User: What is the target, and where does the binder sit on it? These are the starting sequences.

Target: MFAGILRSLPPSANFVFYVLDRLGPLPRHRLLDETNLPDRTLGYALEALLKMGLVTKMLDEKDARIRIYDIPSPIIIQA

Starting nanobody: QVQLVESGGGLVQAGGSLRLSCAASGFTHKITAYWWYRQAPGKEREWVAAIIVDPGSTWYADSVKGRFTISRDNAKNTVYLQMNSLKPEDTAVYYCNVVVVDEYNFTEHYWGQGTQVTVSA

The two are predicted to dock like this:
Amino acid sequence: MFAGILRSLPPSANFVFYVLDRLGPLPRHRLLDETNLPDRTLGYALEALLKMGLVTKMLDEKDARIRIYDIPSPIIIQA
Amino acid sequence: QVQLVESGGGLVQAGGSLRLSCAASGFTHKITAYWWYRQAPGKEREWVAAIIVDPGSTWYADSVKGRFTISRDNAKNTVYLQMNSLKPEDTAVYYCNVVVVDEYNFTEHYWGQGTQVTVSA
């Protein structure tokens, strides 16, 4: 569905989206572990996804220093 | 207060054209992208077109490529969907969706109420 949009973004953004699509919401440190991306590269990927609204960022309810990333599902309806 | 107002829907015969508008007001954070979605009776909502404000790139669902054009007014927070060569299967409620990102990269989606498009054979 979003393949054309993801291809026009950095390749790392496509991979991060894929990981979140398969694993569900993840904190940033888990995204680093699951993607094996450099920290700065993950940051650029997330920024691209956030600007398009393909991913959202939330605070962890137990520890507000932790950022949780998720695909809003369906991005459009359940918000 | 944030508001999104869709307009331009209506009844049109197959082969005709409509221009939808979505005017955004009351936003205090940066709008980064606009989307158009549609939902036909008994079907799931589907995306139709998207535009990212910077650099202005656009995307279309395969079902509308070559017939629909998304655009925005640089001076206004308004996005448009030009719909040409309309078909009965384009009949749906069309919704705009606005993506807003704050300075901390928290993202929010805002939805309009929708505008009905009906295409008769």
């Amino acid at each position: 569905m979003f393949a054309g949009i993801l291809r026009s973004l950095p390749p790392s953004a496509n991979f991060v989206f894929y990981v979140l699509d398969r694993l569900g919401p993840l904190p940033r440190h888990r995204l680093l572990d699951e993607t094996n991306l450099p920290d700065r590269t993950l940051g650029y990927a997330l920024e691209a996804l956030l600007k398009m609204g393909l991913v959202t960022k939330m605070l962890d309810e137990k520890d507000a220093r932790i950022r949780i990333y998720d695909i809003p599902s369906p991005i459009i309806i359940q918000a | 207060q944030v508001q999104l107002v869709e307009s331009g829907g209506g009844l049109v015969q197959a082969g005709g054209s409509l221009r939808l508008s979505c005017a955004a007001s009351g936003f205090t954070h940066k709008i980064t992208a606009y989307w158009w979605y549609r939902q036909a009776p008994g079907k799931e909502r589907e995306w139709v077109a998207a535009i990212i404000v910077d650099p202005g790139s656009t995307w279309y669902a395969d079902s509308v490529k070559g017939r629909f054009t998304i655009s925005r007014d640089n001076a206004k927070n308004t996005v448009y969907l030009q719909m040409n060569s309309l078909k009965p299967e384009d009949t749906a409620v069309y919704y705009c969706n606005v993506v807003v990102v704050d300075e901390y990269n928290f993202t929010e989606h805002y939805w309009g109420q929708g505008t009905q498009v009906t295409v008769s054979a």

Model: The target is a MarR family transcriptional regulator from the Asgard group, possibly just one domain. The site centres on the end of a helix, L50 to M52, and the loop from G53. Around it lie an N-terminal patch including F2, I5 and S8, strand residues T56 to L59 and R67, and the C-terminal end.

The nanobody's W35, W47 and W59 cover the N-terminal patch, with W35 also reaching target M52, while CDR3 runs from the helix end to the strand. Numbering is sequential along each chain, with no antibody scheme. All structures and binding changes here are computed predictions, unconfirmed by measurement.

User: Each step replaces binder residues in the running best. What do I52L and Y104D do?

Model: Predicted binding is improved, and this becomes the running best. In CDR2, leucine keeps isoleucine's contact with target M52 and adds K51, perhaps because it branches farther from the backbone. In CDR3, position 104 keeps its backbone hydrogen bond to target K57, and aspartate may suit that positive neighbourhood. Neither replacement can be credited alone.

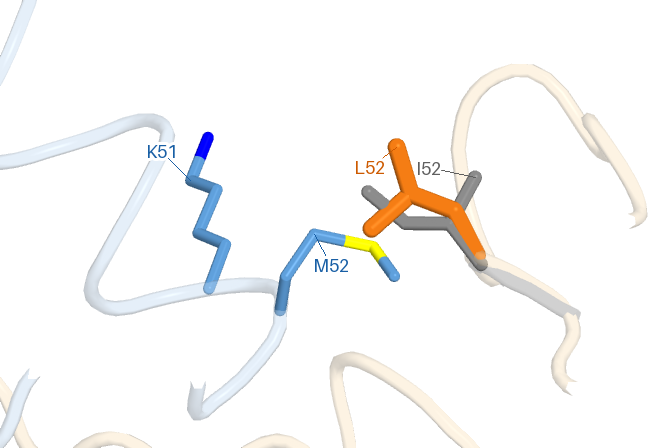
I52L beside target K51 and M52, with the old side chain gray, the new one orange and target residues blue. Dashes in these pictures mark polar contacts in a single prediction; only those that persist from model to model count as bonds in the text.

User: What about V100T in CDR3?

Model: Predicted binding is essentially unchanged, so the running best stays. Neither side chain makes steady contact with the target, which may explain the tolerance. Elsewhere, binder W59 gains a hydrogen bond to the backbone of target G4, while W35 loses target F2.

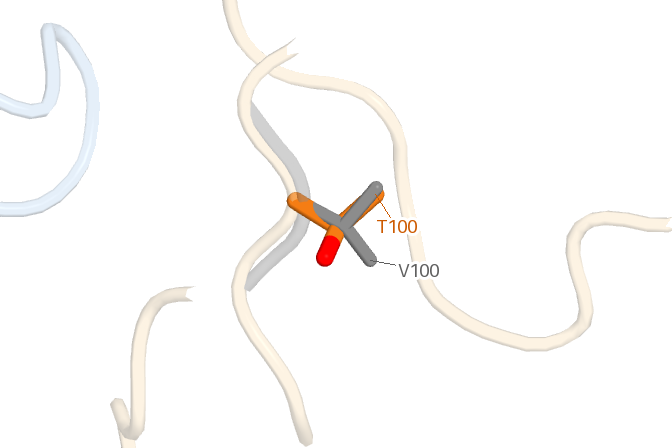
V100T, with no target residue close enough to be drawn.

User: And W35V with F106I?

Model: The pair comes out far behind in the prediction, with no reliable pose. In CDR1, W35 spans target F2, I5, M52 and L54 and hydrogen-bonds to the M52 backbone. In CDR3, F106 lies against target K57, M58, L59 and R67. Valine offers neither tryptophan's breadth nor its ring NH, a plausible cost, but the replacements cannot be separated.

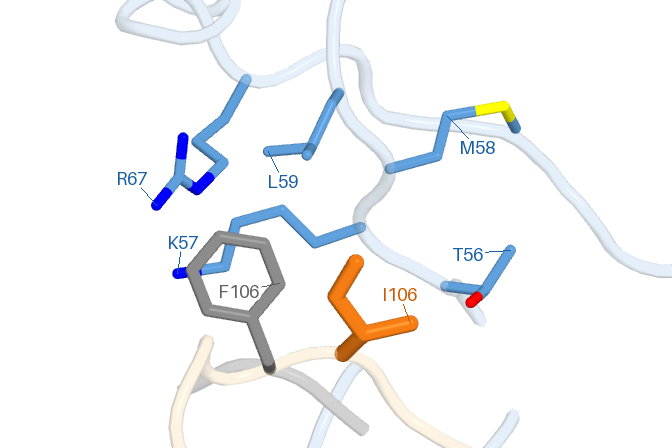
F106I near target T56, K57, M58, L59 and R67.

User: What happens with F106R alone?

Model: It is predicted to weaken binding greatly. Where phenylalanine covers the target's strand, arginine only grazes K57 and L59. Binder T107 gains contact with target L50, but W47 loses F2. A positive charge probably sits poorly beside target K57 and R67, and suits the nonpolar M58 and L59 less well.

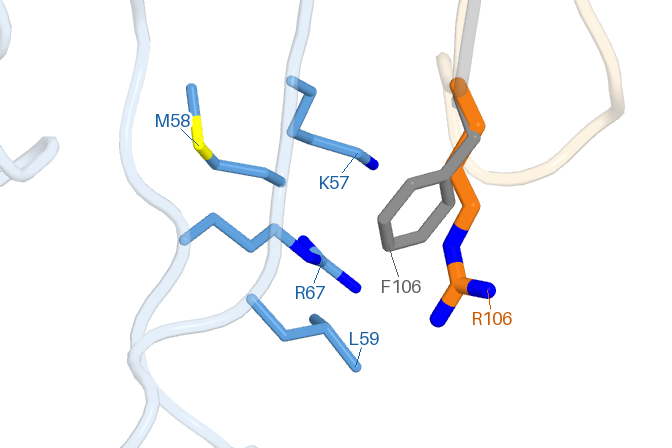
F106R near target K57, M58, L59 and R67.

User: How do V99S and N105S fare, both in CDR3?

Model: The predicted effect is strongly negative, and the binder has no dependable placement. In the running best, V99 rests against target M52 and G53, and N105 against L50. Serine shortens both side chains and makes position 99 polar, possibly leaving the helix end poorly covered. Either replacement could be responsible.

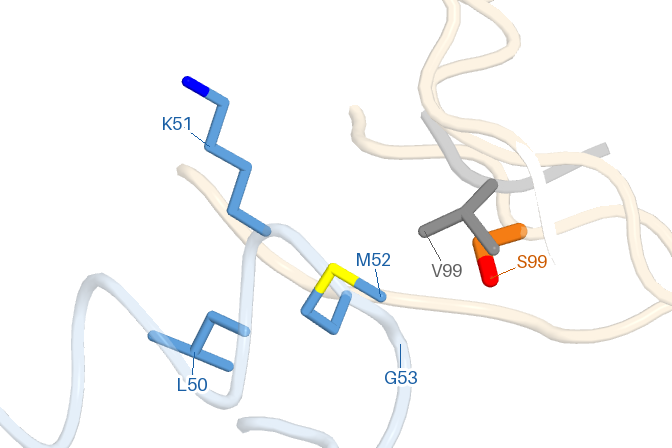
V99S near target L50, K51, M52 and G53.

User: What does L52R do?

Model: This variant is predicted to bind more weakly. Arginine still touches target M52 but gives up leucine's contact with K51. Leucine can lie along the hydrocarbon stem of that lysine, whereas arginine may be repelled by its charged tip.

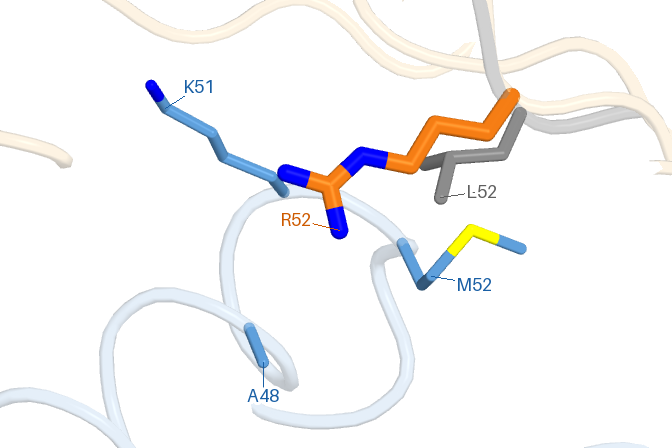
L52R near target A48, K51 and M52.

User: And V99Y?

Model: Predicted binding is sharply reduced, and no trustworthy pose emerges. Valine sits close to target M52 and G53, and because glycine has no side chain, that means close to the target's backbone. A tyrosine ring probably lacks room there, though this is uncertain without a pose.

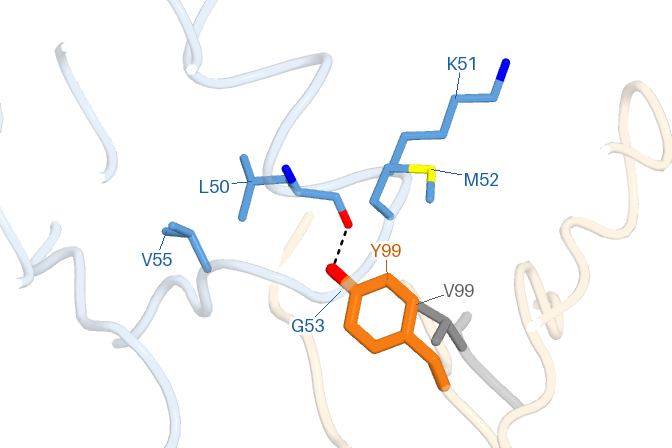
V99Y near target L50, K51, M52, G53 and V55.

User: What about W35F together with V99F?

Model: They come out far behind in the prediction, again without a credible pose. Phenylalanine at 35 stays aromatic but cannot donate tryptophan's hydrogen bond to the target's M52 backbone. At 99 it may crowd target M52 and G53, as suspected for tyrosine. Their separate shares are unknown.

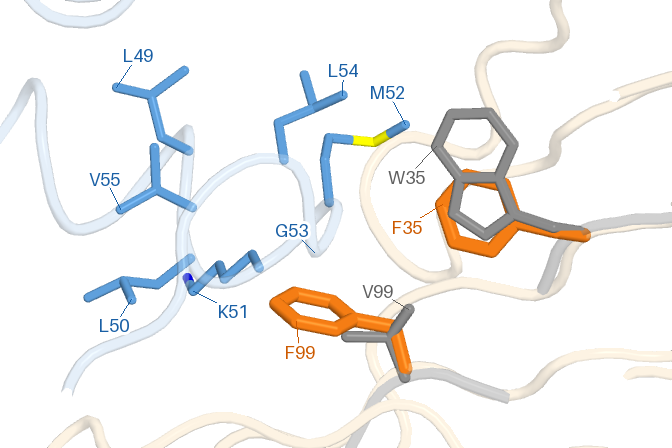
W35F and V99F laid onto the earlier design's pose, near target L49 through V55.

User: What does the step with V99T and N105R show?

Model: It is predicted to weaken binding substantially. Threonine keeps valine's contacts with target M52 and G53 and adds a hydrogen bond to the M52 backbone. Arginine loses asparagine's contact with target L50 and merely brushes K57, M58 and L59, while binder T107 loses its hydrogen bond to the L50 backbone. A charge near target K57 or a hydroxyl replacing valine's methyl could each be costly.

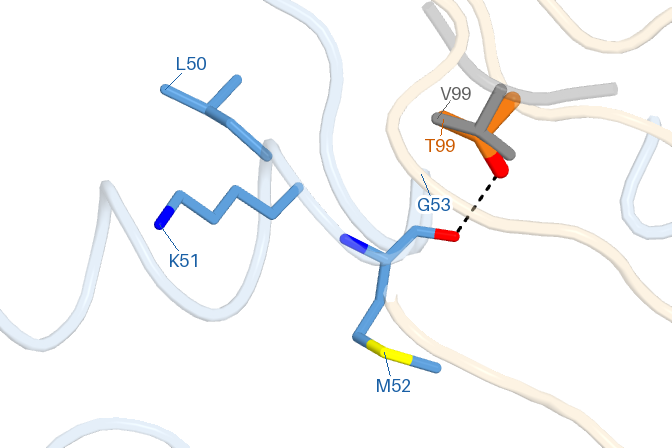
V99T near target L50, K51, M52 and G53.

User: And L52Y with F106L?

Model: The predicted effect is large and negative. Tyrosine still meets target K51 and M52, and leucine keeps K57 to L59 but loses R67. Binder T107 trades its hydrogen bond to target L50 for backbone bonding at K57, and Y37 gains P74. Binder W59 loses its bond to target S8, and V99 loses M52. This suggests a shifted interface, which neither replacement can be blamed for alone.

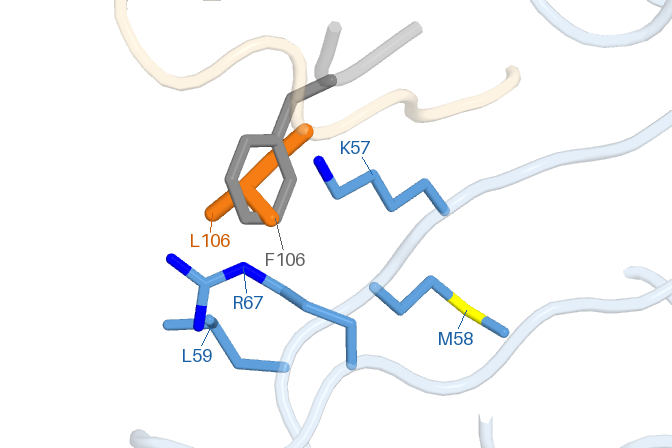
F106L near target K57, M58, L59 and R67.

User: What about the binder's S57K and V101L?

Model: The pair is predicted to strengthen binding and becomes the running best. In CDR2, serine has no steady contact, and lysine only skims target S8. In CDR3, leucine settles against target L50 and K51, which valine hardly reaches, although binder T107 loses its hydrogen bond to the L50 backbone. The added nonpolar contact is a plausible explanation, but neither replacement is isolated.

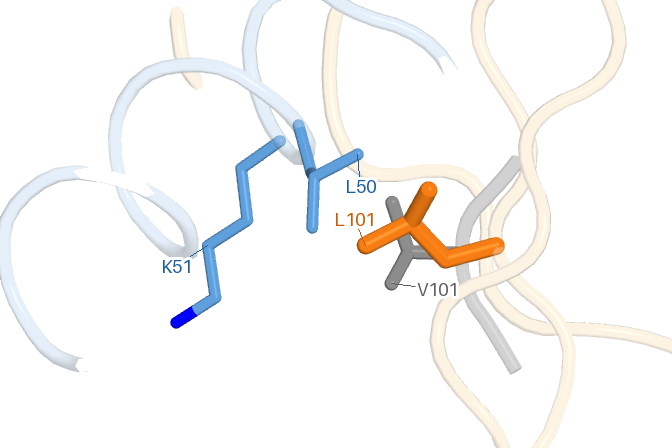
V101L beside target L50 and K51.

User: How does T107Y do?

Model: Predicted binding is reduced. Threonine now rests against target T56, whereas tyrosine hydrogen-bonds to E47 and lies over L50 and K51. Binder N105 gains a backbone hydrogen bond to target K57, but L101 loses L50 and K51, and V99 loses M52. The ring seems to win its contacts by displacing its neighbours.

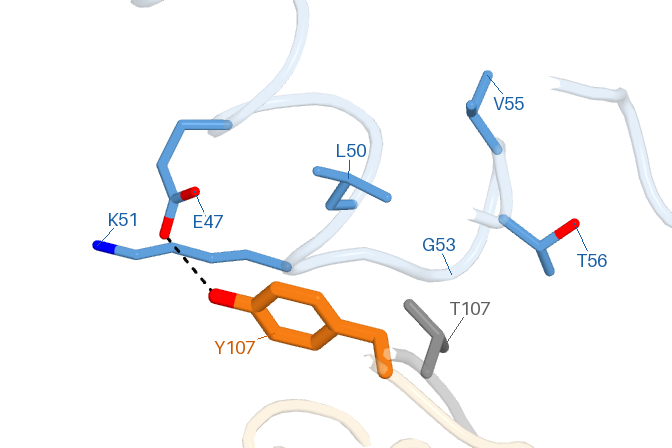
T107Y near target E47, L50, K51, G53, V55 and T56.

User: And V99L?

Model: It comes out behind in the prediction. Leucine keeps target M52 and G53 and adds K51, but binder H109 loses both its contact with G53 and its hydrogen bond to that backbone. Even a modestly larger side chain may push this part of CDR3 away, consistent with the tyrosine result.

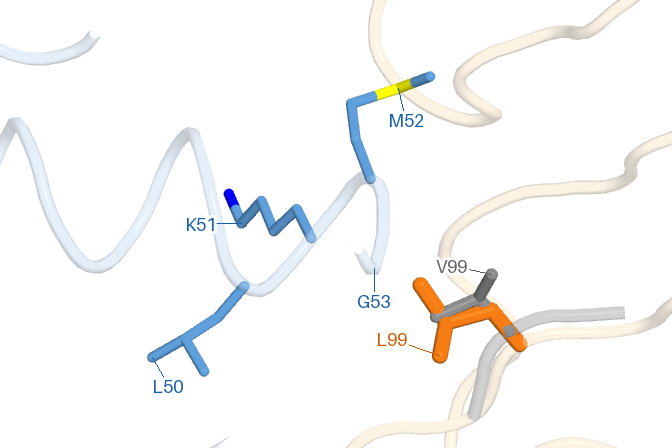
V99L near target L50, K51, M52 and G53.

User: What do the binder's K57D and F106S do together?

Model: That design is predicted to bind much more weakly. Aspartate at 57 loses lysine's faint touch on target S8. Serine hydrogen-bonds to the backbone of target K57, and binder T107 gains a backbone bond to T56, but phenylalanine's packing along the strand disappears. Those polar bonds may be poor compensation, though the charge reversal could also contribute.

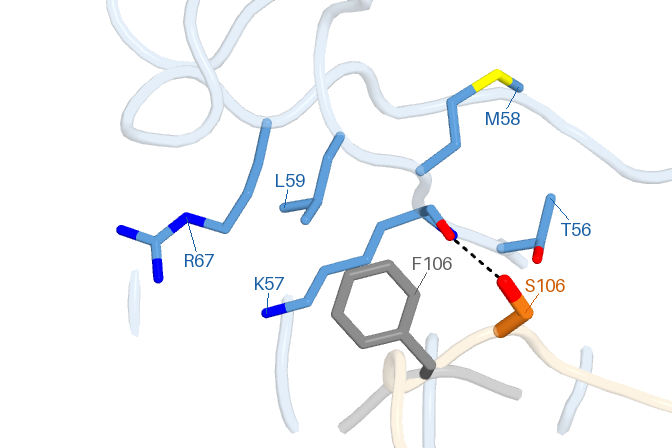
F106S near target T56, K57, M58, L59 and R67.

User: What about T32A in CDR1?

Model: The predicted effect is negative. Alanine still touches target K51 but loses threonine's hydrogen bond to its backbone. Carbonyls at the end of a helix often lack partners within it, so a well-placed hydroxyl is probably valuable here.

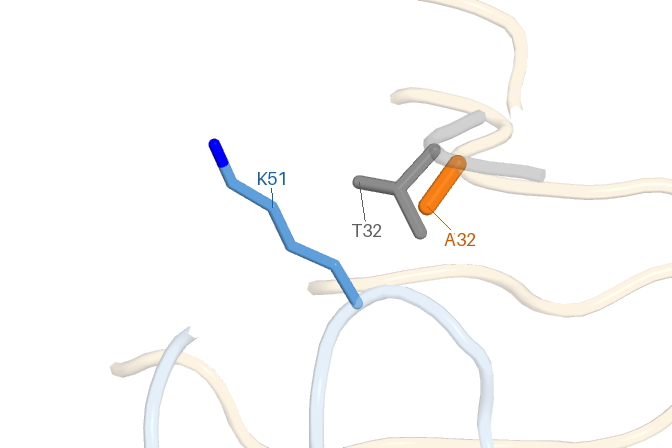
T32A beside target K51.

User: And L101F?

Model: It is predicted to weaken binding. Phenylalanine keeps target L50 but loses K51. Binder T107 gains contact and a backbone hydrogen bond at target L50, while F106 loses R67. The flat ring may fit this spot less well than leucine and shift the loop.

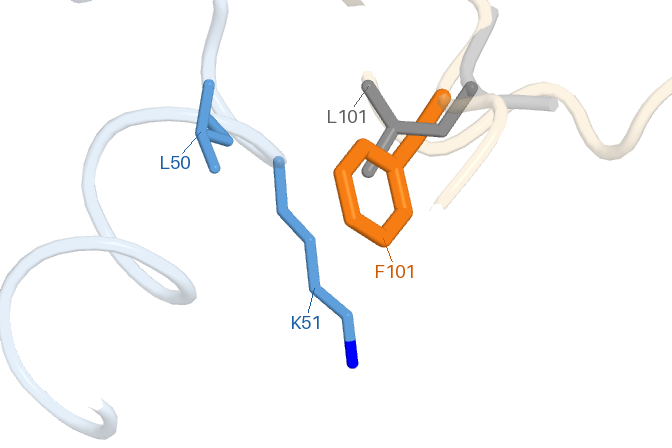
L101F near target L50 and K51.

User: What happens with F106P?

Model: Predicted binding is about the same, and the running best keeps phenylalanine. Proline retains only target L59, but the loop finds other contacts. Binder D102 and E103 make backbone hydrogen bonds to target K57, replacing that of D104, and E103 also bonds to R67. Proline may favor a loop shape that offsets the lost packing, so an aromatic ring appears not to be essential.

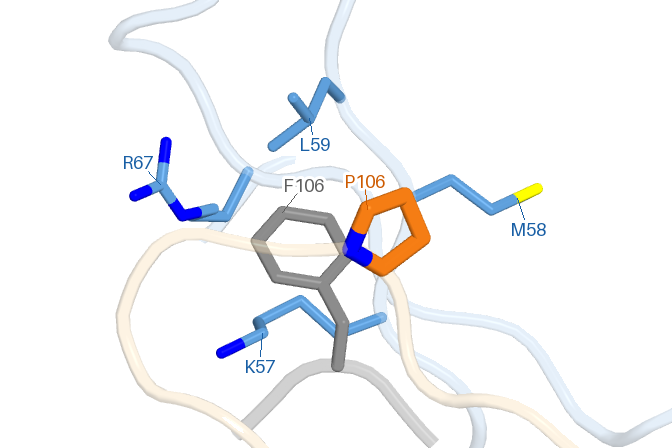
F106P near target K57, M58, L59 and R67.

User: And T107N?

Model: It comes out ahead in the prediction and becomes the running best. Threonine's contact with target T56 gives way to hydrogen bonds with the backbones of L50 and V55. Asparagine's amide can both donate and accept, and it seems compact enough to bridge helix end and loop without the displacement seen with tyrosine.

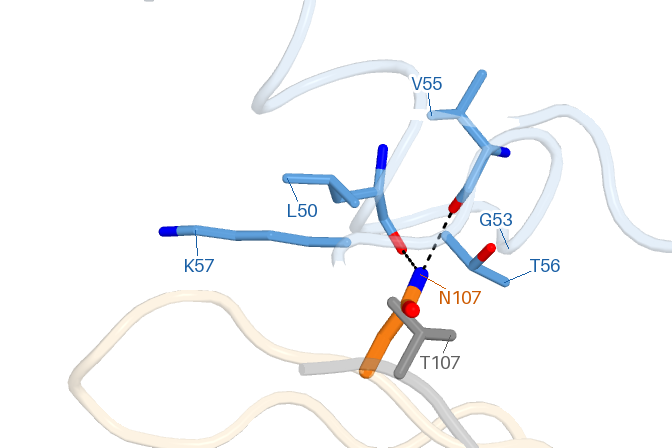
T107N near target L50, G53, V55, T56 and K57.

User: Which design is best overall?

Model: The one carrying I52L, S57K, V101L, Y104D and T107N. Its predicted binding is greatly improved over the start, and its interface is modelled with confidence.

Final nanobody: QVQLVESGGGLVQAGGSLRLSCAASGFTHKITAYWWYRQAPGKEREWVAAILVDPGKTWYADSVKGRFTISRDNAKNTVYLQMNSLKPEDTAVYYCNVVVLDEDNFNEHYWGQGTQVTVSA

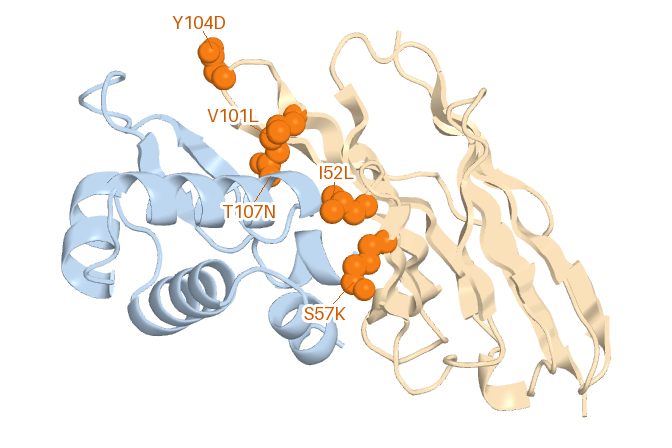
The whole final complex, with the target pale blue, the binder pale orange and side chains that differ from the start as orange spheres.

User: So what does this target want from a binder?

Model: The predictions favor close nonpolar cover of the target's L50 to G53, with hydrogen bonds to the surrounding backbone. On the binder, that means compact valine at 99, leucine at 52 and 101, and polar partners: T32 for target K51, N107 for L50 and V55, and H109 for G53.

Binder W35, W47 and W59 cover the N-terminal patch, with W35 bridging to target M52, though its importance is inferred only from paired replacements. Framework Y37, R45 and W111 meet the target's C-terminal end and are untested. Along the strand, the predictions favor phenylalanine at binder 106, or proline with a rearranged loop, and D104 supplies a backbone bond to target K57.

They disfavor arginine at binder 52 or 106, near the target's positive charges, larger side chains at 99, aromatic rings at 101 or 107, and loss of the hydroxyl at 32. A new contact tends not to help predicted binding when it costs neighbouring residues theirs.